The target is a DUF4258 domain-containing protein from Planctomycetia, possibly just one domain of it, and the binder is a nanobody.

Target sequence: MRHRFLWDDEPDIGNVDHIAEHGLTTDDVESAFEDIQKHTTSRSSGRPAIWGVTDDGRMIFVAYEVIDKDENLIYVHTAFEKESD

Starting nanobody: QVKLEESGGGLVQAGGSLRLSCAASERISDNYLMAWFRQAPGAEREFVAVIIMRGSATYYADSVKGRFTISRDNAKVTVYLQMNNLKREDTAVYFCAVGRLGSGVGDESNVTYWGQGTQVTVSS

Folding the sequences together gives this model.
């Protein structure tokens, strides 16, 4: 079942602008949920998280909150690209 | 320790409106959610509405969409539930909650603080 996303586009305080600070769009995050590599937990907050691959091949980390499990609805708290060594 | 105090409950005729308030003893962290739940007599407590404290995103149970509105004040110490077009099935004790949803709206295990509840009674 596909994930549904609760996106808040309110300037500065919404999660759309927050992930944009990391160079990511909502489409990037949604595409990564279509290609999940690993389920994990955010160490700083304890929230569920994934590592996933975007449509353009970037590996991203996404920490989120489950809002409605039955509707598979989530709220993304943060997302960022894996740093290259 | 955060204390939550609900107010605004009462008796109202079907089709009427009420506004519930939930006052927190201190500002709620941006890492938390504030939510309303309700429990009708003989029923399990059920989710009503949630607001994401970091931003302004809201989400509602299907049974109340379009009729109820959750909001908060700028100081993030009070959350409101505006209830319009009330129906008899909205009769319940309404609880304010602060925490994280964890597994979603049906999982109360991540609630950190509960209010004591306020009675809403909708008559014909």
């Amino acid at each position: 079942m596909r994930h549904r996303f609760l996106w808040d586009d309110e300037p500065d305080i919404g999660n759309v602008d927050h992930i944009a600070e990391h160079g990511l769009t909502t489409d990037d995050v949604e595409s990564a949920f279509e290609d999940i590599q690993k389920h994990t937990t955010s160490r700083s907050s304890g929230r569920p998280a994934i590592w996933g691959v975007t449509d353009d091949g970037r590996m991203i980390f996404v920490a989120y909150e489950v809002i409605d499990k039955d509707e598979n609805l989530i709220y993304v708290h943060t997302a960022f690209e894996k740093e290259s060594d | 320790q955060v204390k939550l105090e609900e107010s605004g409950g009462g008796l109202v005729q079907a089709g009427g409106s009420l506004r519930l308030s939930c006052a927190a003893s201190e500002r709620i962290s941006d890492n938390y959610l504030m939510a309303w739940f309700r429990q009708a007599p003989g029923a399990e407590r059920e989710f009503v509405a949630v607001i994401i404290m970091r931003g302004s995103a809201t989400y509602y149970a299907d049974s109340v969409k379009g009729r109820f509105t959750i909001s908060r004040d700028n100081a993030k110490v009070t959350v409101y539930l505006q209830m319009n077009n009330l129906k008899r099935e909205d009769t319940a004790v309404y609880f304010c909650a602060v925490g994280r949803l964890g597994s979603g709206v049906g999982d109360e295990s991540n609630v950190t603080y509960w209010g004591q509840g306020t009675q809403v009674t909708v008559s014909s």

The site includes target strand residues L6, R47, E65 to D68, L73, Y75 and H77, with D8 in a loop and K69 in a helix. At the start, the binder's CDR1 meets target R47 and E65, CDR2 reaches from D8 to D68, and CDR3 runs along E65 to D68. Numbering is sequential along each chain, and all swaps are in the binder. Every structure and outcome here comes from computation, with no affinity measured.

Q: The first candidate changes R to F at position 54, Y to W at 59, G to Q at 102 and S to A at 103. How does it fare?

A: It is expected to be a much weaker binder, and the start remains the working design. No reliable pose emerges. Of the replaced residues, only CDR2's Y59 was well engaged, packing against target I67, D68 and L73 and hydrogen-bonding to D68. Tryptophan may fit poorly there, though any of the swaps could contribute.

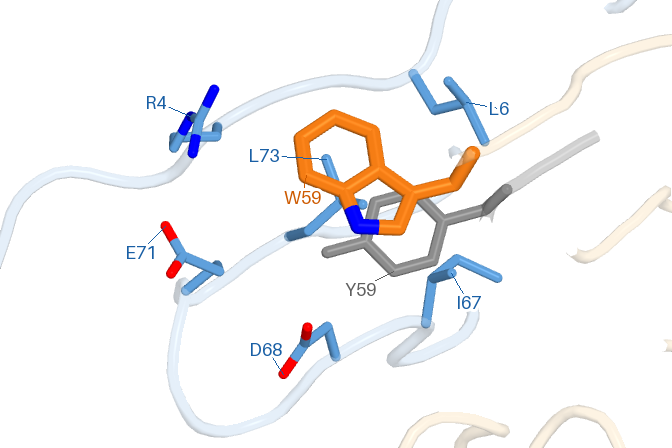
Y to W at position 59 near target I67, D68 and L73, with the old side chain gray, the new one orange and target residues blue. In every panel, a dashed line is a polar contact in that particular model; the text follows the consensus of the predictions, so the two can differ.

Q: What about L to D at position 33, G to N at 104, G to T at 106 and T to D at 112?

A: This is a predicted gain and becomes the working design. In CDR3, N104 packs against target K69 and hydrogen-bonds to its backbone. T106 pairs backbones with target I67 and rests on D68, while binder V105 adds a backbone bond to target V66. This strand-like pairing plausibly outweighs placing D33 beside the like-charged target E65 and losing binder N31's bond to target R47. D112 makes no steady contact.

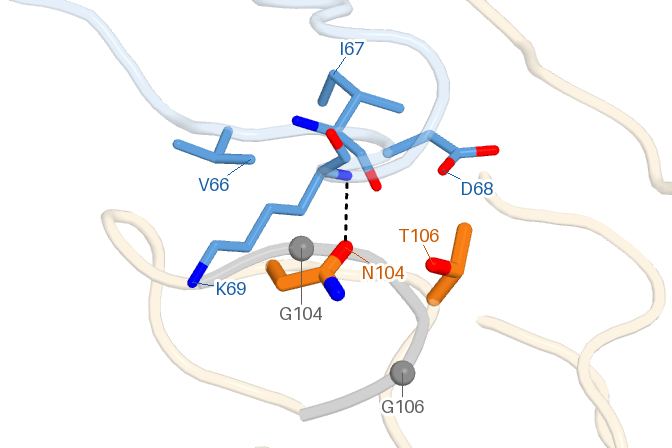
G to N at position 104 and G to T at 106, beside target V66 to K69.

Q: Does anything change with L to I at position 101 and G to W at 102?

A: The calculation rates it about level, so the working design stays. I101 gives up leucine's packing on target E65, and W102 only grazes E65 and V66, much as glycine did. That packing appears dispensable here.

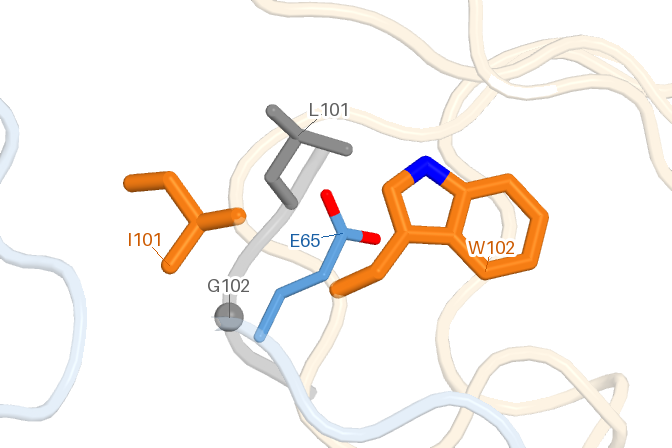
L to I at position 101 and G to W at 102 near target E65, with the old binder overlaid on the new pose.

Q: How do R to A at position 54 and E to P at 108 compare?

A: The calculation favors them, and both enter the working design. R54 packed on target H77 but lay near the positive target R47. Alanine gives up the packing and removes the likely repulsion. Position 108 has no steady target contact either way, though proline might stiffen CDR3.

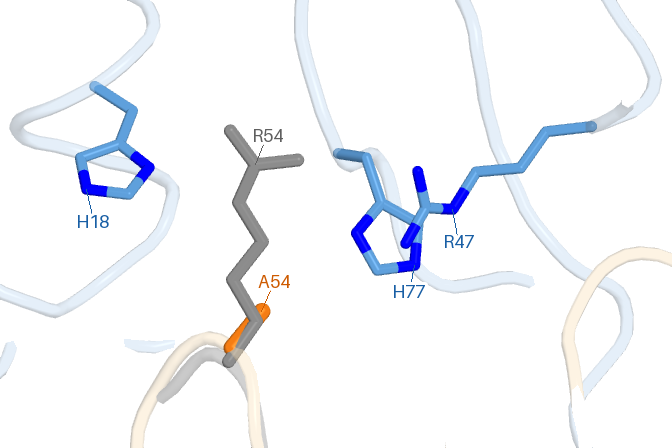
R to A at position 54, with target H18, R47 and H77.

Q: What follows from G to A at position 55 and S to D at 103?

A: A large predicted loss follows, and neither is kept. Both positions only brush the target, but binder S56 and A57 lose their backbone hydrogen bonds to target D8. Glycine may permit a CDR2 turn that alanine strains, although D103 could share the responsibility.

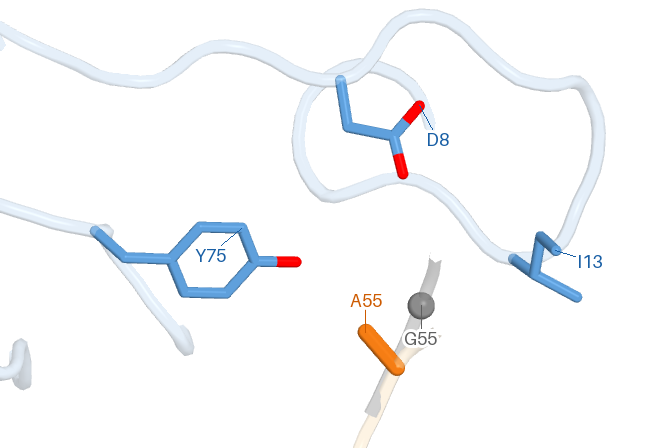
G to A at position 55, near target D8, I13 and Y75.

Q: Consider A to S at position 57, N to G at 104, V to Y at 105 and T to N at 106. What is the result?

A: The candidate is strongly disfavored and is dropped. It has no dependable pose. A57 nestled against target L6, D8 and Y75, while binder residues 104 to 106 held target V66 to K69. Valine and threonine suit extended strands, so replacing them may undo the pairing, but both loops change at once.

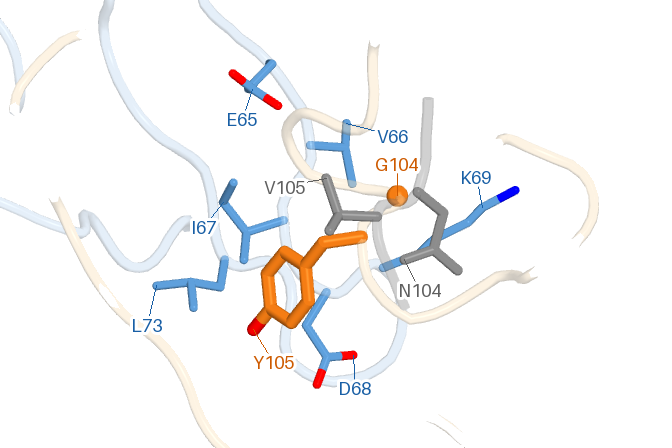
N to G at position 104 and V to Y at 105, overlaid on the earlier pose beside target E65 to K69.

Q: And D to E at position 33 with S to Y at 103?

A: Predicted binding is essentially unchanged, and the working design stands. E33 packs on target E65 but keeps the like charge. Y103 reaches target P48, while binder L101 loses the packing it has by now on target R47. These changes may cancel.

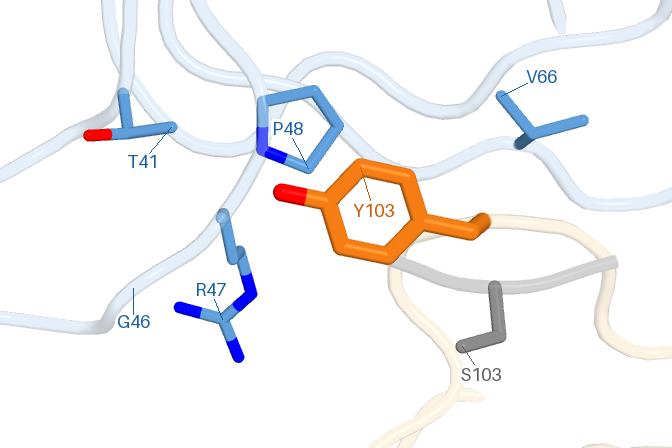
S to Y at position 103, near target R47, P48 and V66.

Q: Where do D to L at position 33, M to W at 53, N to G at 104 and D to V at 112 lead?

A: They give a large predicted loss and are set aside. L33 removes the like-charge pairing with target E65, but G104 cannot hold target K69, and binder V105 loses its backbone bond to target V66. New contacts from binder I52 to target I67 and binder G102 to target E65 apparently fail to compensate. Positions 53 and 112 make no steady contact.

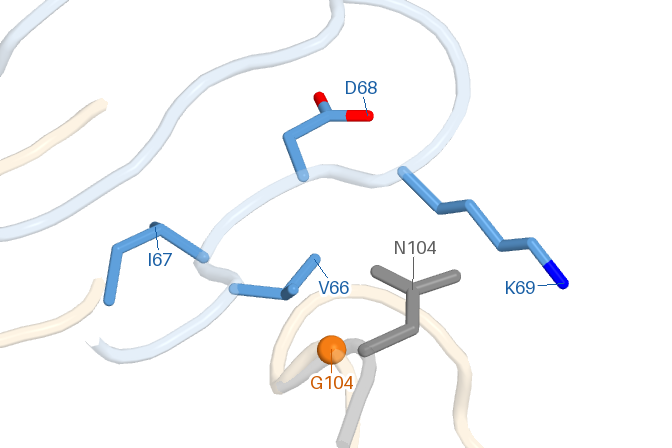
N to G at position 104, beside target V66 to K69.

Q: How does G to I at position 55 do alongside Y to L at 59?

A: Much weaker binding is expected, so the working design holds. The model finds no convincing pose. Isoleucine may strain the turn near target D8, and leucine, though hydrophobic enough for target I67 and L73, cannot replace tyrosine's hydrogen bond to D68.

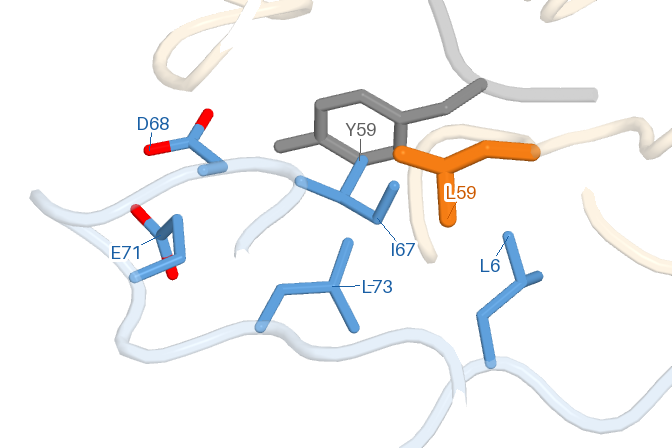
Y to L at position 59, among target I67, D68 and L73.

Q: What happens with S to P at position 56 and Y to R at 59?

A: The calculation strongly disfavors the pair, which is discarded. Its pose is uncertain. S56 bonded to target D8 through both backbone and side chain, and proline has neither an amide hydrogen nor a hydroxyl. Arginine could in principle pair with target D68, but lacks the ring that lay against I67 and L73.

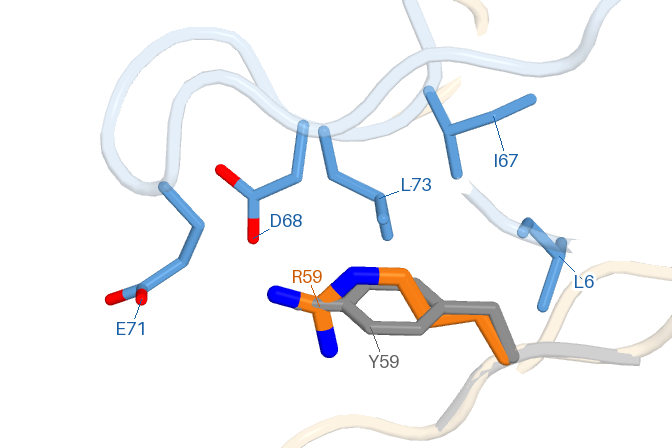
Y to R at position 59, overlaid on the earlier pose near target I67, D68 and L73.

Q: What of G to I at position 99 and V to Y at 111?

A: This candidate is expected to be a stronger binder and becomes the working design. Neither CDR3 position has steady target contact before or after, so direct contacts do not explain it. Binder N31 gains a hydrogen bond to target R47, perhaps because the larger side chains help position the loops.

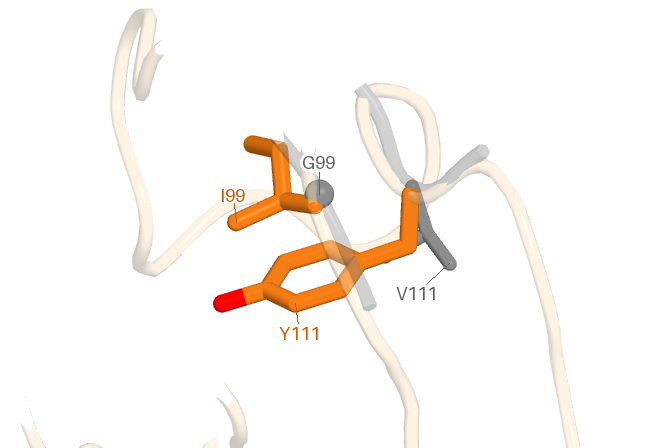
G to I at position 99 and V to Y at 111, with no target residue close enough to draw.

Q: How are D to Y at position 30 and S to F at 103 judged?

A: They bring a steep predicted loss and are not adopted. No trustworthy pose results. D30 only skimmed target R47, and S103 target V66. Losing a negative charge near R47 might matter, but such faint contacts leave the cause open.

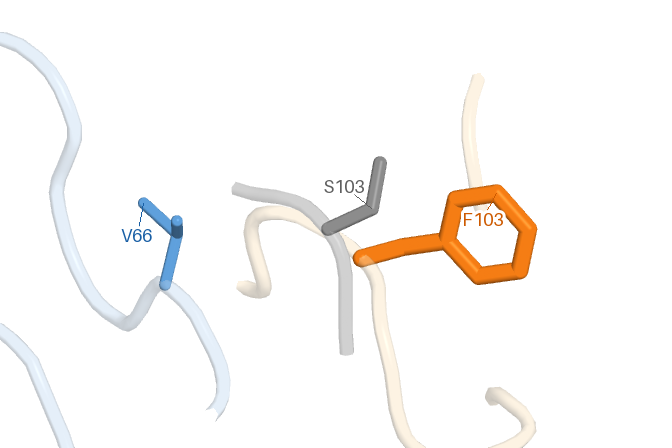
S to F at position 103, overlaid on the earlier pose near target V66.

Q: Take A to S at position 54, Y to N at 59, G to S at 102 and N to G at 104. How does that compare?

A: It is expected to be a far weaker binder, leaving the working design in place. N59 keeps only the packing on target I67. G104 loses asparagine's hold on target K69 and the backbone bond it has by now with V66, and binder N31 releases target R47. S102 gains a bond to target V66's backbone and S54 remains peripheral, probably too little to offset these losses.

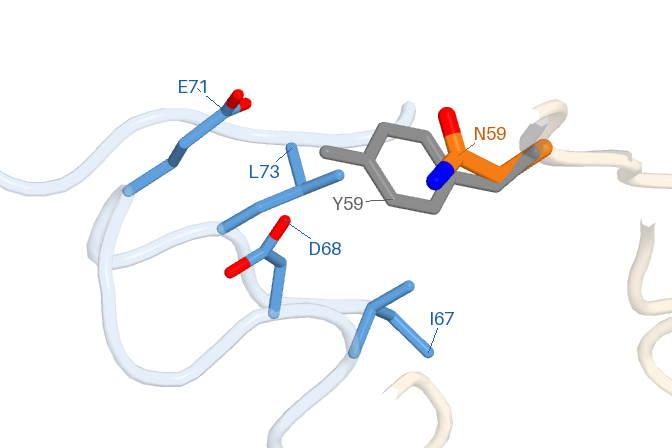
Y to N at position 59, near target I67, D68 and L73.

Q: What if the swaps are just D to L at position 33 and N to G at 104?

A: The predicted loss is large, and both are rejected. L33 packs on target E65 and binder G102 bonds to that residue, but G104 loses the bonds to target V66 and K69. The missing asparagine is a tempting explanation, though leucine's effect is not separated from it.

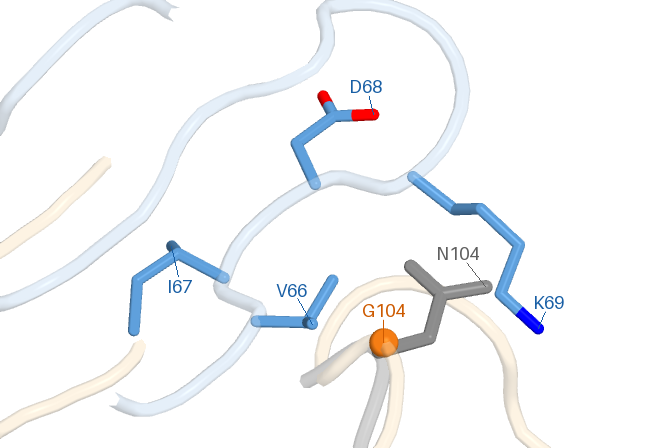
N to G at position 104, with target V66, I67, D68 and K69.

Q: And D to L at position 33 with N to D at 104?

A: This too is strongly disfavored, so the working design stays. L33 again packs on target E65. D104 retains the contacts with target K69, but loses the backbone bond to V66 and brings negative charge near D68. Repulsion may contribute, yet the shared L33 also raises the possibility that D33 is useful despite its charge.

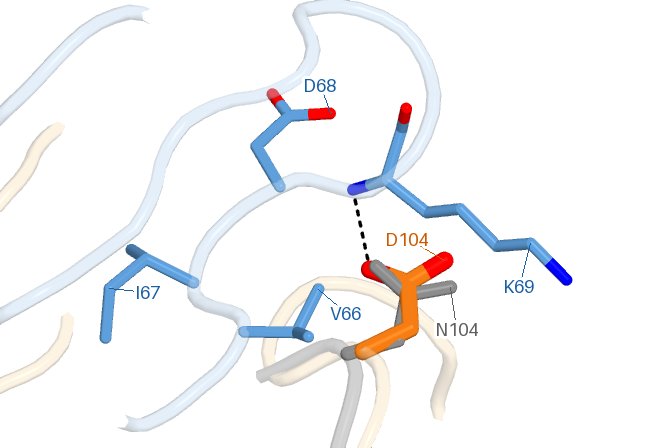
N to D at position 104, near target D68 and K69.

Q: How does D to Y at position 30 fare with N to M at 104?

A: It is a predicted loss, plain but smaller, and is not kept. Y30 makes no steady contact. M104 packs on target V66 and K69 without asparagine's hydrogen bonds, and binder V105 loses its backbone bond to target V66. Packing alone seems an incomplete substitute, although Y30 may also cost something.

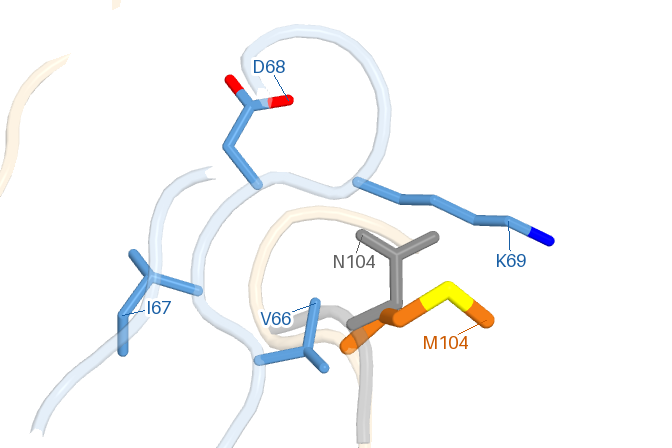
N to M at position 104, near target V66 and K69.

The best design overall is the candidate that added I99 and Y111, and it also carries D33, A54, N104, T106, P108 and D112. It is expected to be a much stronger binder than the start, and its modelled interface is confident.

Final nanobody: QVKLEESGGGLVQAGGSLRLSCAASERISDNYDMAWFRQAPGAEREFVAVIIMAGSATYYADSVKGRFTISRDNAKVTVYLQMNNLKREDTAVYFCAVIRLGSNVTDPSNYDYWGQGTQVTVSS

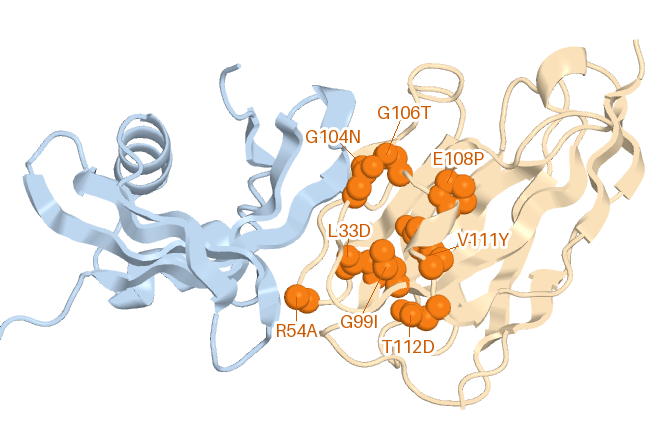
The whole final complex, with the target pale blue, the binder pale orange and side chains that differ from the start as orange spheres.

The predictions favor a binder that holds this target with both CDR3 and CDR2. In CDR3, they favor strand-forming V105 and T106 paired with the backbone of target V66 and I67, and neutral, hydrogen-bonding N104 against target K69. In CDR2, they favor Y59, whose ring and hydroxyl suit target I67, L73 and D68, along with S56 and small A57 at target D8 and hydrophobic I52 on target Y75. Binder N31 adds a polar contact with target R47.

The favored designs also keep G55, D30 and, despite nearby target E65, D33, with a small neutral residue at 54 and bulkier ones at 99 and 111. The predictions argue against replacing Y59 or N104, enlarging G55, and perhaps placing like charges beside target R47 or D68. Because the swaps always come in groups, each of these preferences remains an inference.